# Mutating a minibinder against a UspA domain protein

A methionine in a loop of the target sits among greasy side chains from several helices of the starting binder. The target is a UspA domain-containing protein from unclassified Desulfobulbaceae, and the binder is a 79-residue miniprotein. All structures and binding effects here are computed, not measured, and may be mistaken.

Target: MKTLPKIATILYASDLGEYTRPVFRQAIAHARAHNAKIIMLHVVEPLSETAKAIISAYMPEMKLDTMQDGGMKDVLDHMKERLKKFYKDECEEHEKGFIPVHDLAVIAGRPSEEILTAADHYKVDMIIMGQSAKKIMGSKVMGSSARRVSRMAKVPVLIVPNM

Starting binder: MSKRQKFLKRFKKELKKLYRETSYLEELFGDAYEEFLEEVDGIDEVEDLVEAIEEFAEEQGVSPYEFFLALEIALEALA

Modelled complex:
Amino acid sequence: MKTLPKIATILYASDLGEYTRPVFRQAIAHARAHNAKIIMLHVVEPLSETAKAIISAYMPEMKLDTMQDGGMKDVLDHMKERLKKFYKDECEEHEKGFIPVHDLAVIAGRPSEEILTAADHYKVDMIIMGQSAKKIMGSKVMGSSARRVSRMAKVPVLIVPNM
Amino acid sequence: MSKRQKFLKRFKKELKKLYRETSYLEELFGDAYEEFLEEVDGIDEVEDLVEAIEEFAEEQGVSPYEFFLALEIALEALA
Repeated sequence: MKTLPKIATILYASDLGEYTRPVFRQAIAHARAHNAKIIMLHVVEPLSETAKAIISAYMPEMKLDTMQDGGMKDVLDHMKERLKKFYKDECEEHEKGFIPVHDLAVIAGRPSEEILTAADHYKVDMIIMGQSAKKIMGSKVMGSSARRVSRMAKVPVLIVPNM
Repeated sequence: MSKRQKFLKRFKKELKKLYRETSYLEELFGDAYEEFLEEVDGIDEVEDLVEAIEEFAEEQGVSPYEFFLALEIALEALA
């Protein structure tokens, strides 16, 4: 096989945080350069073990184990509307260009696992995501999702700095 | 002050901070969240806070789990 790899589908994983816009703009630039389509994904994490521990310690009267599926669906629906609004706002700001978003998904789970699963499901050629850095002792540290996706992905991963 | 009383004080402050400093909770709960904050401000016991959270969540059509998930998401928006 002598052909170069083609980039036809790009998975853009959004954290819908402070630095979402620069990462999405990189995804747009690469999609246009490759004449590729974008799949927009946001993963909603479950409540952290730390939060559960705090609630259990100080609010033992609160019963967190009684979840209804419809309630999680409501959170996912609200997050999907936020992602759609973000996409629409970017479309209005980029009047001279087509933004090639083909599909938009919000799913629950661990970000690194769901990103990798979505990349396989959509048969993407590339993943674009943010660094998701946290400051630890004054230094920026790459977020665990970005590190794990970079290590485990079967396609190129572009990590966009939070600047 | 007991550990639970210190927690209550901090929790009330964080609820107000999250509402003021990120749009997520306003987008999700609208004006109802501000009304909830006013109710919580008058609460002096953790058991009453638990009841207020449970009532607010029911009014919004979510579970208490989803309420705390929304707070954690809002907290990450500030990070």

Each step mutates the parent, the best binder so far, which stays in place unless a variant beats it.

## Y to N at position 65

Y65, in binder helix 5, lies against target L47 and M67 and hydrogen-bonds to the L47 backbone. Is asparagine an improvement or a regression?

Result: A predicted regression, with no reliable pose. Asparagine is probably too small and polar for this greasy patch.

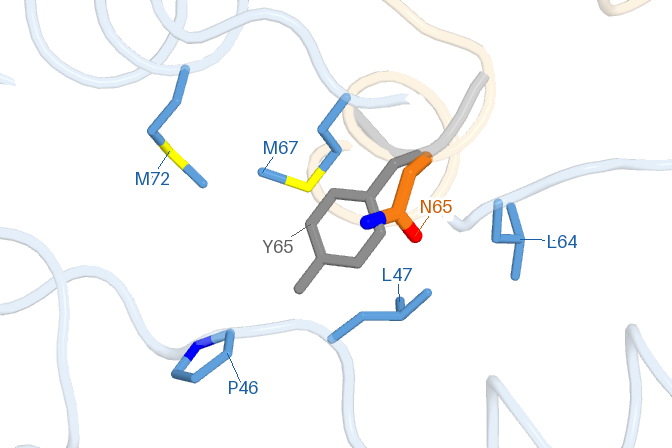
Y to N at position 65 near target L47 and M67, with the old side chain gray, the new one orange and the target blue. Here and below, any dashes link polar atoms that lie close in one sampled model; some don't hold up in repeat predictions, and the text doesn't count them.

## E to R at position 54

E54, in binder helix 4, rests on target M62. Could arginine cost the binder some grip?

Result: No, the predicted grip tightens, and this becomes the parent. Arginine keeps M62 and hydrogen-bonds to the target's E61 backbone, while the pose shifts and binder L49 and I53 leave target M59. Removing a negative charge near E61 may be what helps.

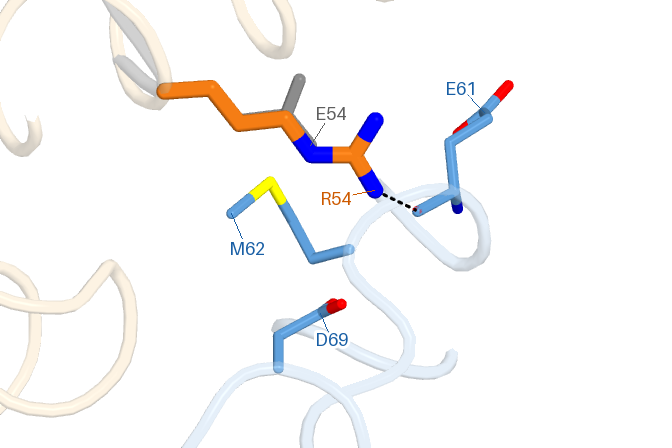
E to R at position 54, beside target E61 and M62.

## L to R at position 69

In the new parent, L69 of helix 5 touches target V44, P46 and L47. What is the verdict on arginine?

Result: Neutral, with predicted binding about unchanged. The pose shifts, and arginine keeps L47 and forms a salt bridge with target E45, perhaps offsetting the lost nonpolar contacts.

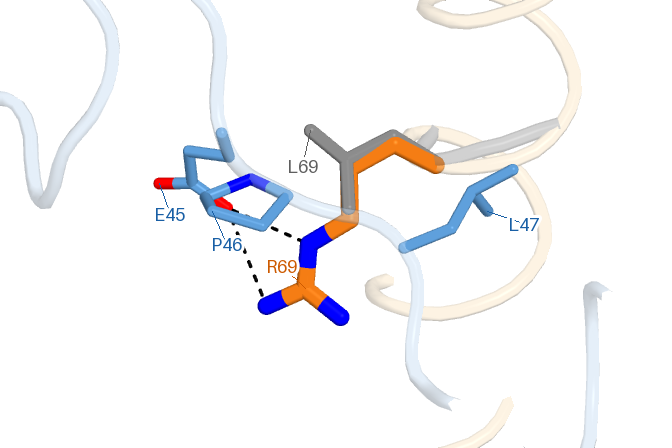
L to R at position 69, beside target E45, P46 and L47.

## E to F at position 66

Binder E66, in helix 5, leans on target V75. Is phenylalanine a help, a hindrance or neither?

Result: A large predicted hindrance, leaving no dependable pose. The ring may fit poorly where a flexible, charged side chain sat.

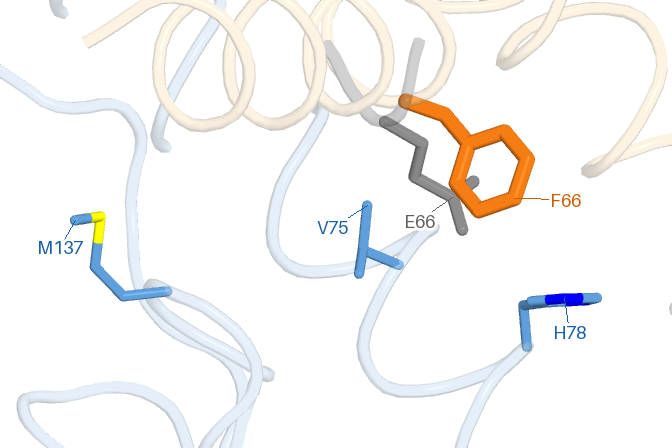
E to F at position 66, near target V75 and H78.

## V to T at position 50 and Y to L at position 65

Binder V50, in helix 4, touches target M59, E61 and M62, while Y65 contacts L47 and bonds to its backbone. Does the mutant attach better?

Result: Yes, far better in the prediction, and it becomes the parent. In a shifted pose, threonine keeps only M62, while leucine nestles among target L47, M67, G71, M72 and V75. Binder E72 and L75 gain target A51. Leucine's nonpolar fit is a plausible cause, but neither mutation is tested alone.

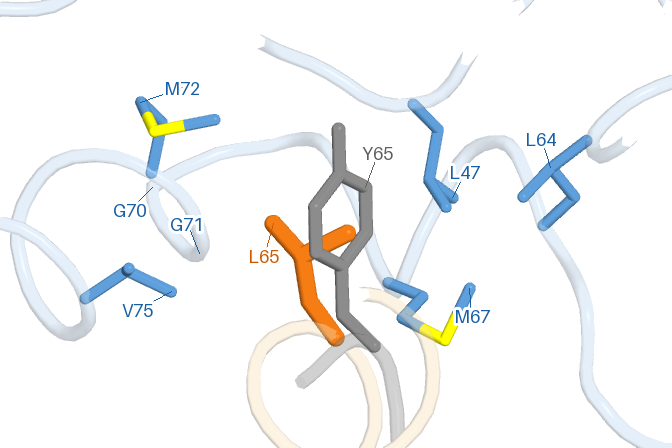
Y to L at position 65, among target L47, M67, G71, M72 and V75.

## E to N at position 66

Binder E66 now touches target V75, H78 and M79 and hydrogen-bonds to H78. How does asparagine affect binding?

Result: Predicted binding is severely impaired, and the pose is uncertain. Since phenylalanine also fares badly, glutamate's reach and charge probably both matter.

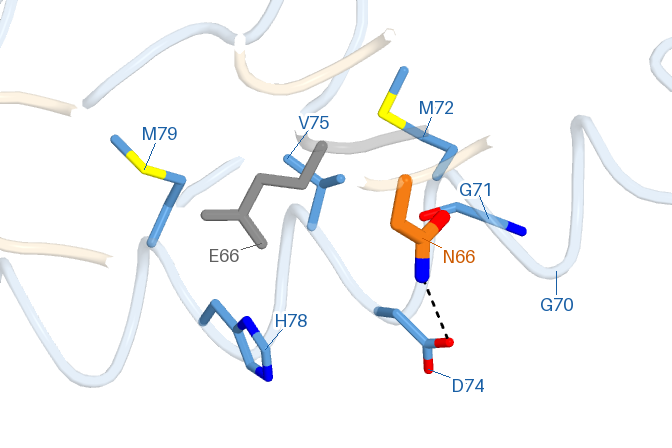
E to N at position 66, near target V75, H78 and M79.

## L to N at position 71

L71, in binder helix 5, has no steady contact with the target. Is asparagine an improvement or a regression?

Result: A large predicted improvement, giving a new parent. Asparagine makes no steady contact either, though binder L49 regains target M59. The contacts do not explain so large a gain.

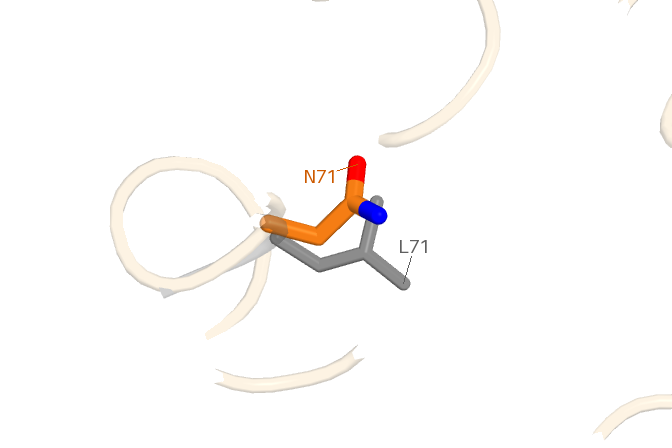
L to N at position 71, with no target residue close enough to draw.

## L to F at position 75 and A to G at position 79

Binder L75, in helix 5, sits against target A51 and I55, and the terminal A79 grazes T50 and I54. Could these mutations cost some grip?

Result: Yes, the predicted grip loosens. Phenylalanine trades A51 for M59, glycine only brushes I54, and binder R54 loses a bond to the target's M62 backbone. The ring may be too bulky, though glycine could also contribute.

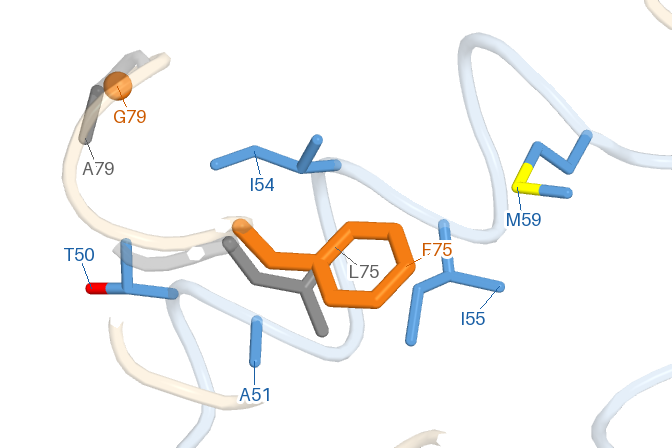
L to F at position 75 and A to G at position 79, near target A51, I54, I55 and M59.

## V to N at position 46 and E to I at position 72

Binder V46, in helix 4, touches target M59. E72, in helix 5, contacts target L47 and A51 and hydrogen-bonds to the side chain and backbone of S48. What is the verdict?

Result: Strongly unfavourable for predicted binding, with no trustworthy pose. Isoleucine cannot make those bonds, and asparagine puts a polar group against methionine. Either could be responsible.

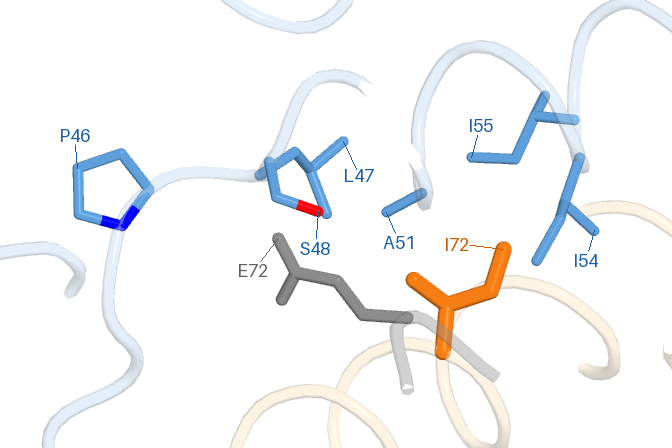
E to I at position 72, near target L47, S48 and A51.

## E to R at position 47 and L to Y at position 75

Binder E47, in helix 4, lies against the like-charged target E61, and L75 touches A51 and I55. Are these mutations a help, a hindrance or neither?

Result: A large predicted hindrance. Arginine hardly reaches E61. Tyrosine keeps leucine's partners, but binder F7, E72 and E76 lose target I54, L47 and T50, respectively. A ring at 75 may again crowd the interface, though its effect is not isolated.

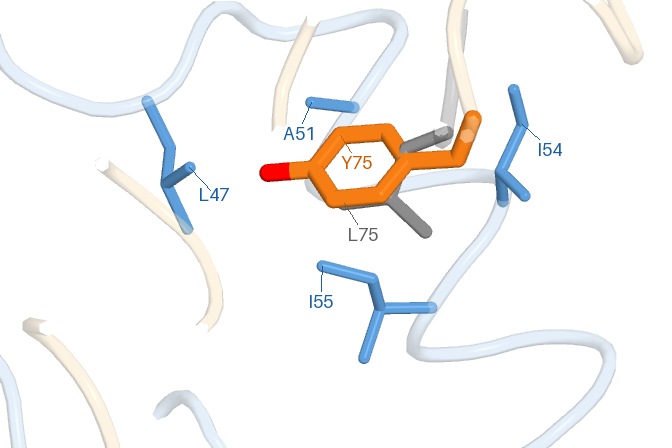
L to Y at position 75, beside target A51 and I55.

## F to I at position 7

F7, in binder helix 1, covers target I54, Y58 and M59. Does the binder attach better with isoleucine?

Result: No, it is predicted to attach about as before. Isoleucine keeps only Y58, but binder K3 gains Y58 and F11 replaces L49 on target M59. Neighbours seem to compensate for a smaller hydrophobic residue.

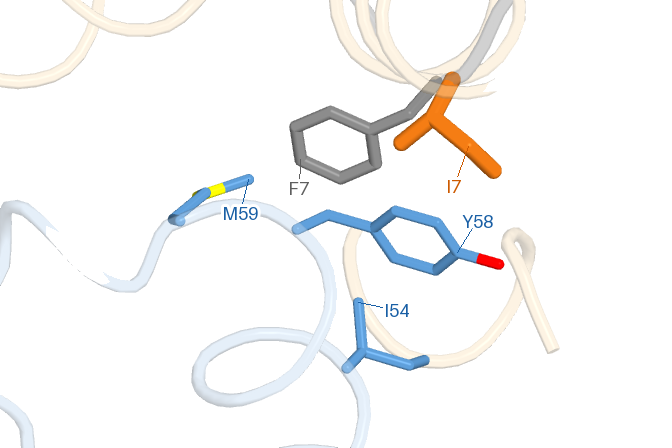
F to I at position 7, near target I54, Y58 and M59.

## V to Q at position 62 and F to A at position 68

V62, in a binder loop, touches target H78. F68, in helix 5, sits among target L47, I55, M59, M62 and M67. How does binding fare?

Result: It is predicted to be badly impaired, with no convincing pose. Losing the ring probably hollows out the hydrophobic centre, although glutamine may share the blame.

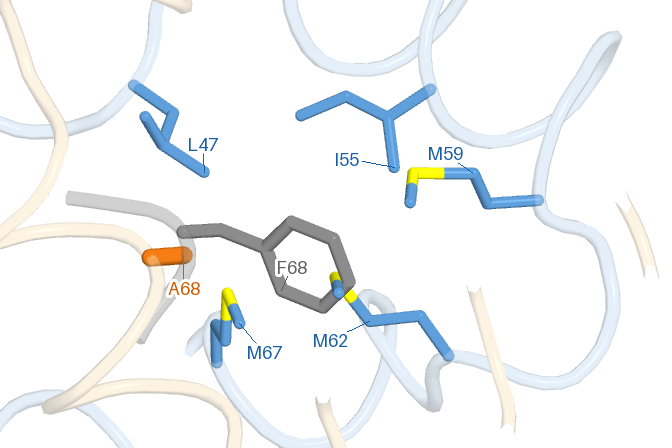
F to A at position 68, among target L47, I55, M59, M62 and M67.

## E to K at position 21 and E to Q at position 72

Binder E21, in helix 1, skims target E18 and I136, while E72 touches L47 and A51 and bonds to S48. Is the mutant an improvement or a regression?

Result: Neither; it is predicted to perform on par. Lysine finds no steady partner, and binder F68 loses target L47. Glutamine keeps glutamate's contacts, suggesting that hydrogen bonding matters more than charge here.

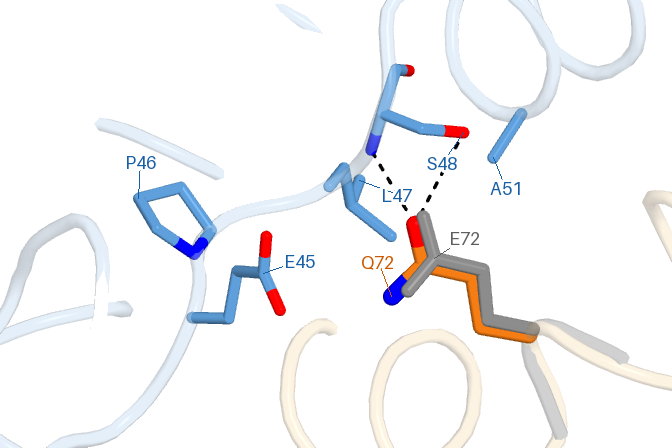
E to Q at position 72, beside target L47, S48 and A51.

## R to N at position 54

Binder R54 rests on target M62 and bonds to the backbone of E61 and M62. Could asparagine cost some grip?

Result: No, the predicted grip holds, although asparagine only grazes M62. The earlier gain here may therefore owe more to removing glutamate than to arginine's bonds.

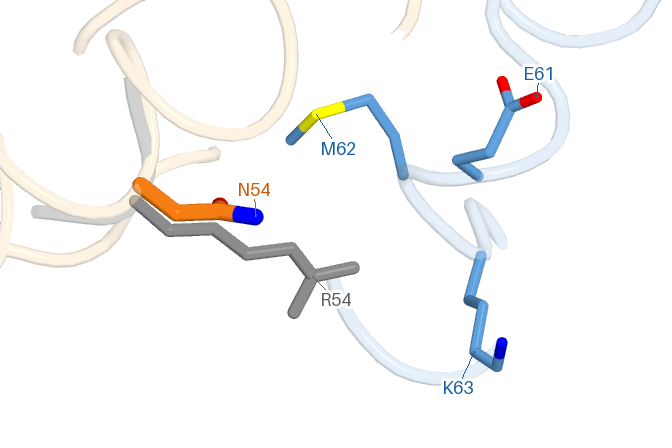
R to N at position 54, near target E61 and M62.

## R to N at position 4

R4, in binder helix 1, bonds to the target's Y58 backbone and forms a salt bridge with E61. What is the verdict on asparagine?

Result: Neutral for predicted binding. Asparagine merely brushes Y58, and binder F7 and E47 lose their packing on target I54 and E61. Water may compete with arginine's bonds, limiting their worth.

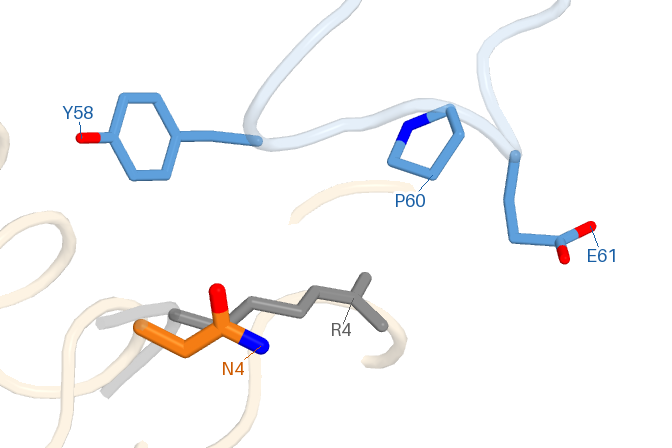
R to N at position 4, near target Y58 and E61.

## R to V at position 4

The parent's R4 still engages target Y58 and E61. Is valine a help, a hindrance or neither?

Result: Neither, by the prediction. Valine also just skims Y58, further suggesting that the salt bridge is dispensable.

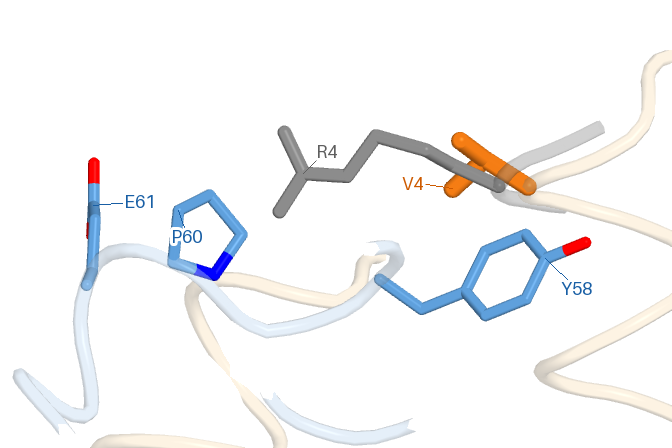
R to V at position 4, near target Y58 and E61.

## F to N at position 7

Binder F7 lies over target I54, Y58 and M59. Does the binder attach better with asparagine?

Result: No, it is predicted to attach less well. Asparagine hydrogen-bonds to Y58 but gives up the packing, and binder R4 loses its salt bridge. Since isoleucine is tolerated, the position seems to need a nonpolar side chain.

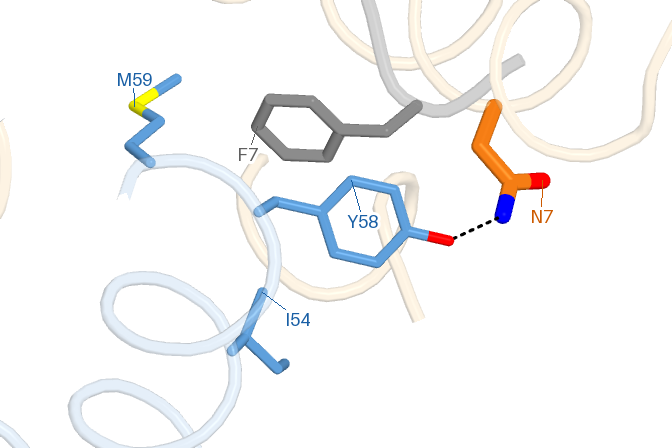
F to N at position 7, near target I54, Y58 and M59.

## E to Y at position 27

E27, in binder helix 2, lightly touches target R82. How does tyrosine affect binding?

Result: Predicted binding is impaired. Tyrosine reaches target L16 and F86, but binder L28 loses R82. The new packing may not repay the lost contact and charge attraction there.

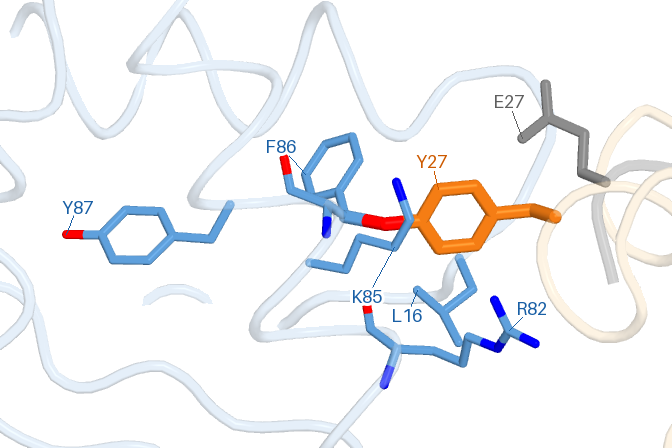
E to Y at position 27, near target L16, R82 and F86.

## The final design

The best design comes from step 7 and carries V to T at position 50, E to R at 54, Y to L at 65 and N in place of L at 71. It is predicted to bind far better than the start, with a confidently modelled interface.

Final binder: MSKRQKFLKRFKKELKKLYRETSYLEELFGDAYEEFLEEVDGIDEVEDLTEAIREFAEEQGVSPLEFFLANEIALEALA

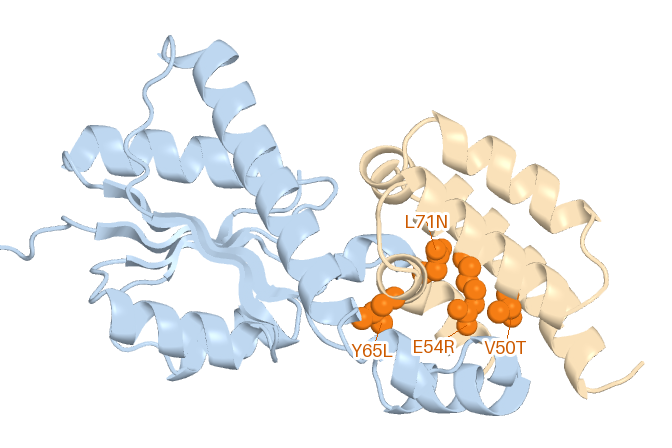
The final complex, with the target pale blue, the binder pale orange and the mutated side chains as orange spheres.

## What this target wants

The predictions favor a hydrophobic centre on binder helix 5: leucine at 65 against target L47, M67, M72 and V75, phenylalanine at 68 against I55, M59 and M62, and leucine rather than a ring at 75. Binder position 7 prefers a nonpolar side chain against target Y58.

Around that centre, they favor glutamate at 66 for target H78 and glutamate or glutamine at 72 for target S48. The evidence for 68, 72 and 75 comes from paired mutations, so it is less certain. Threonine at 50 accompanies a gain, and asparagine at 71 brings one without steady target contact.

Binder position 4 is forgiving, and a salt bridge from 69 brings no net predicted gain. The mutations to avoid are those that put small polar residues on the greasy patches, replace E66, restore glutamate at 54 or add tyrosine at 27.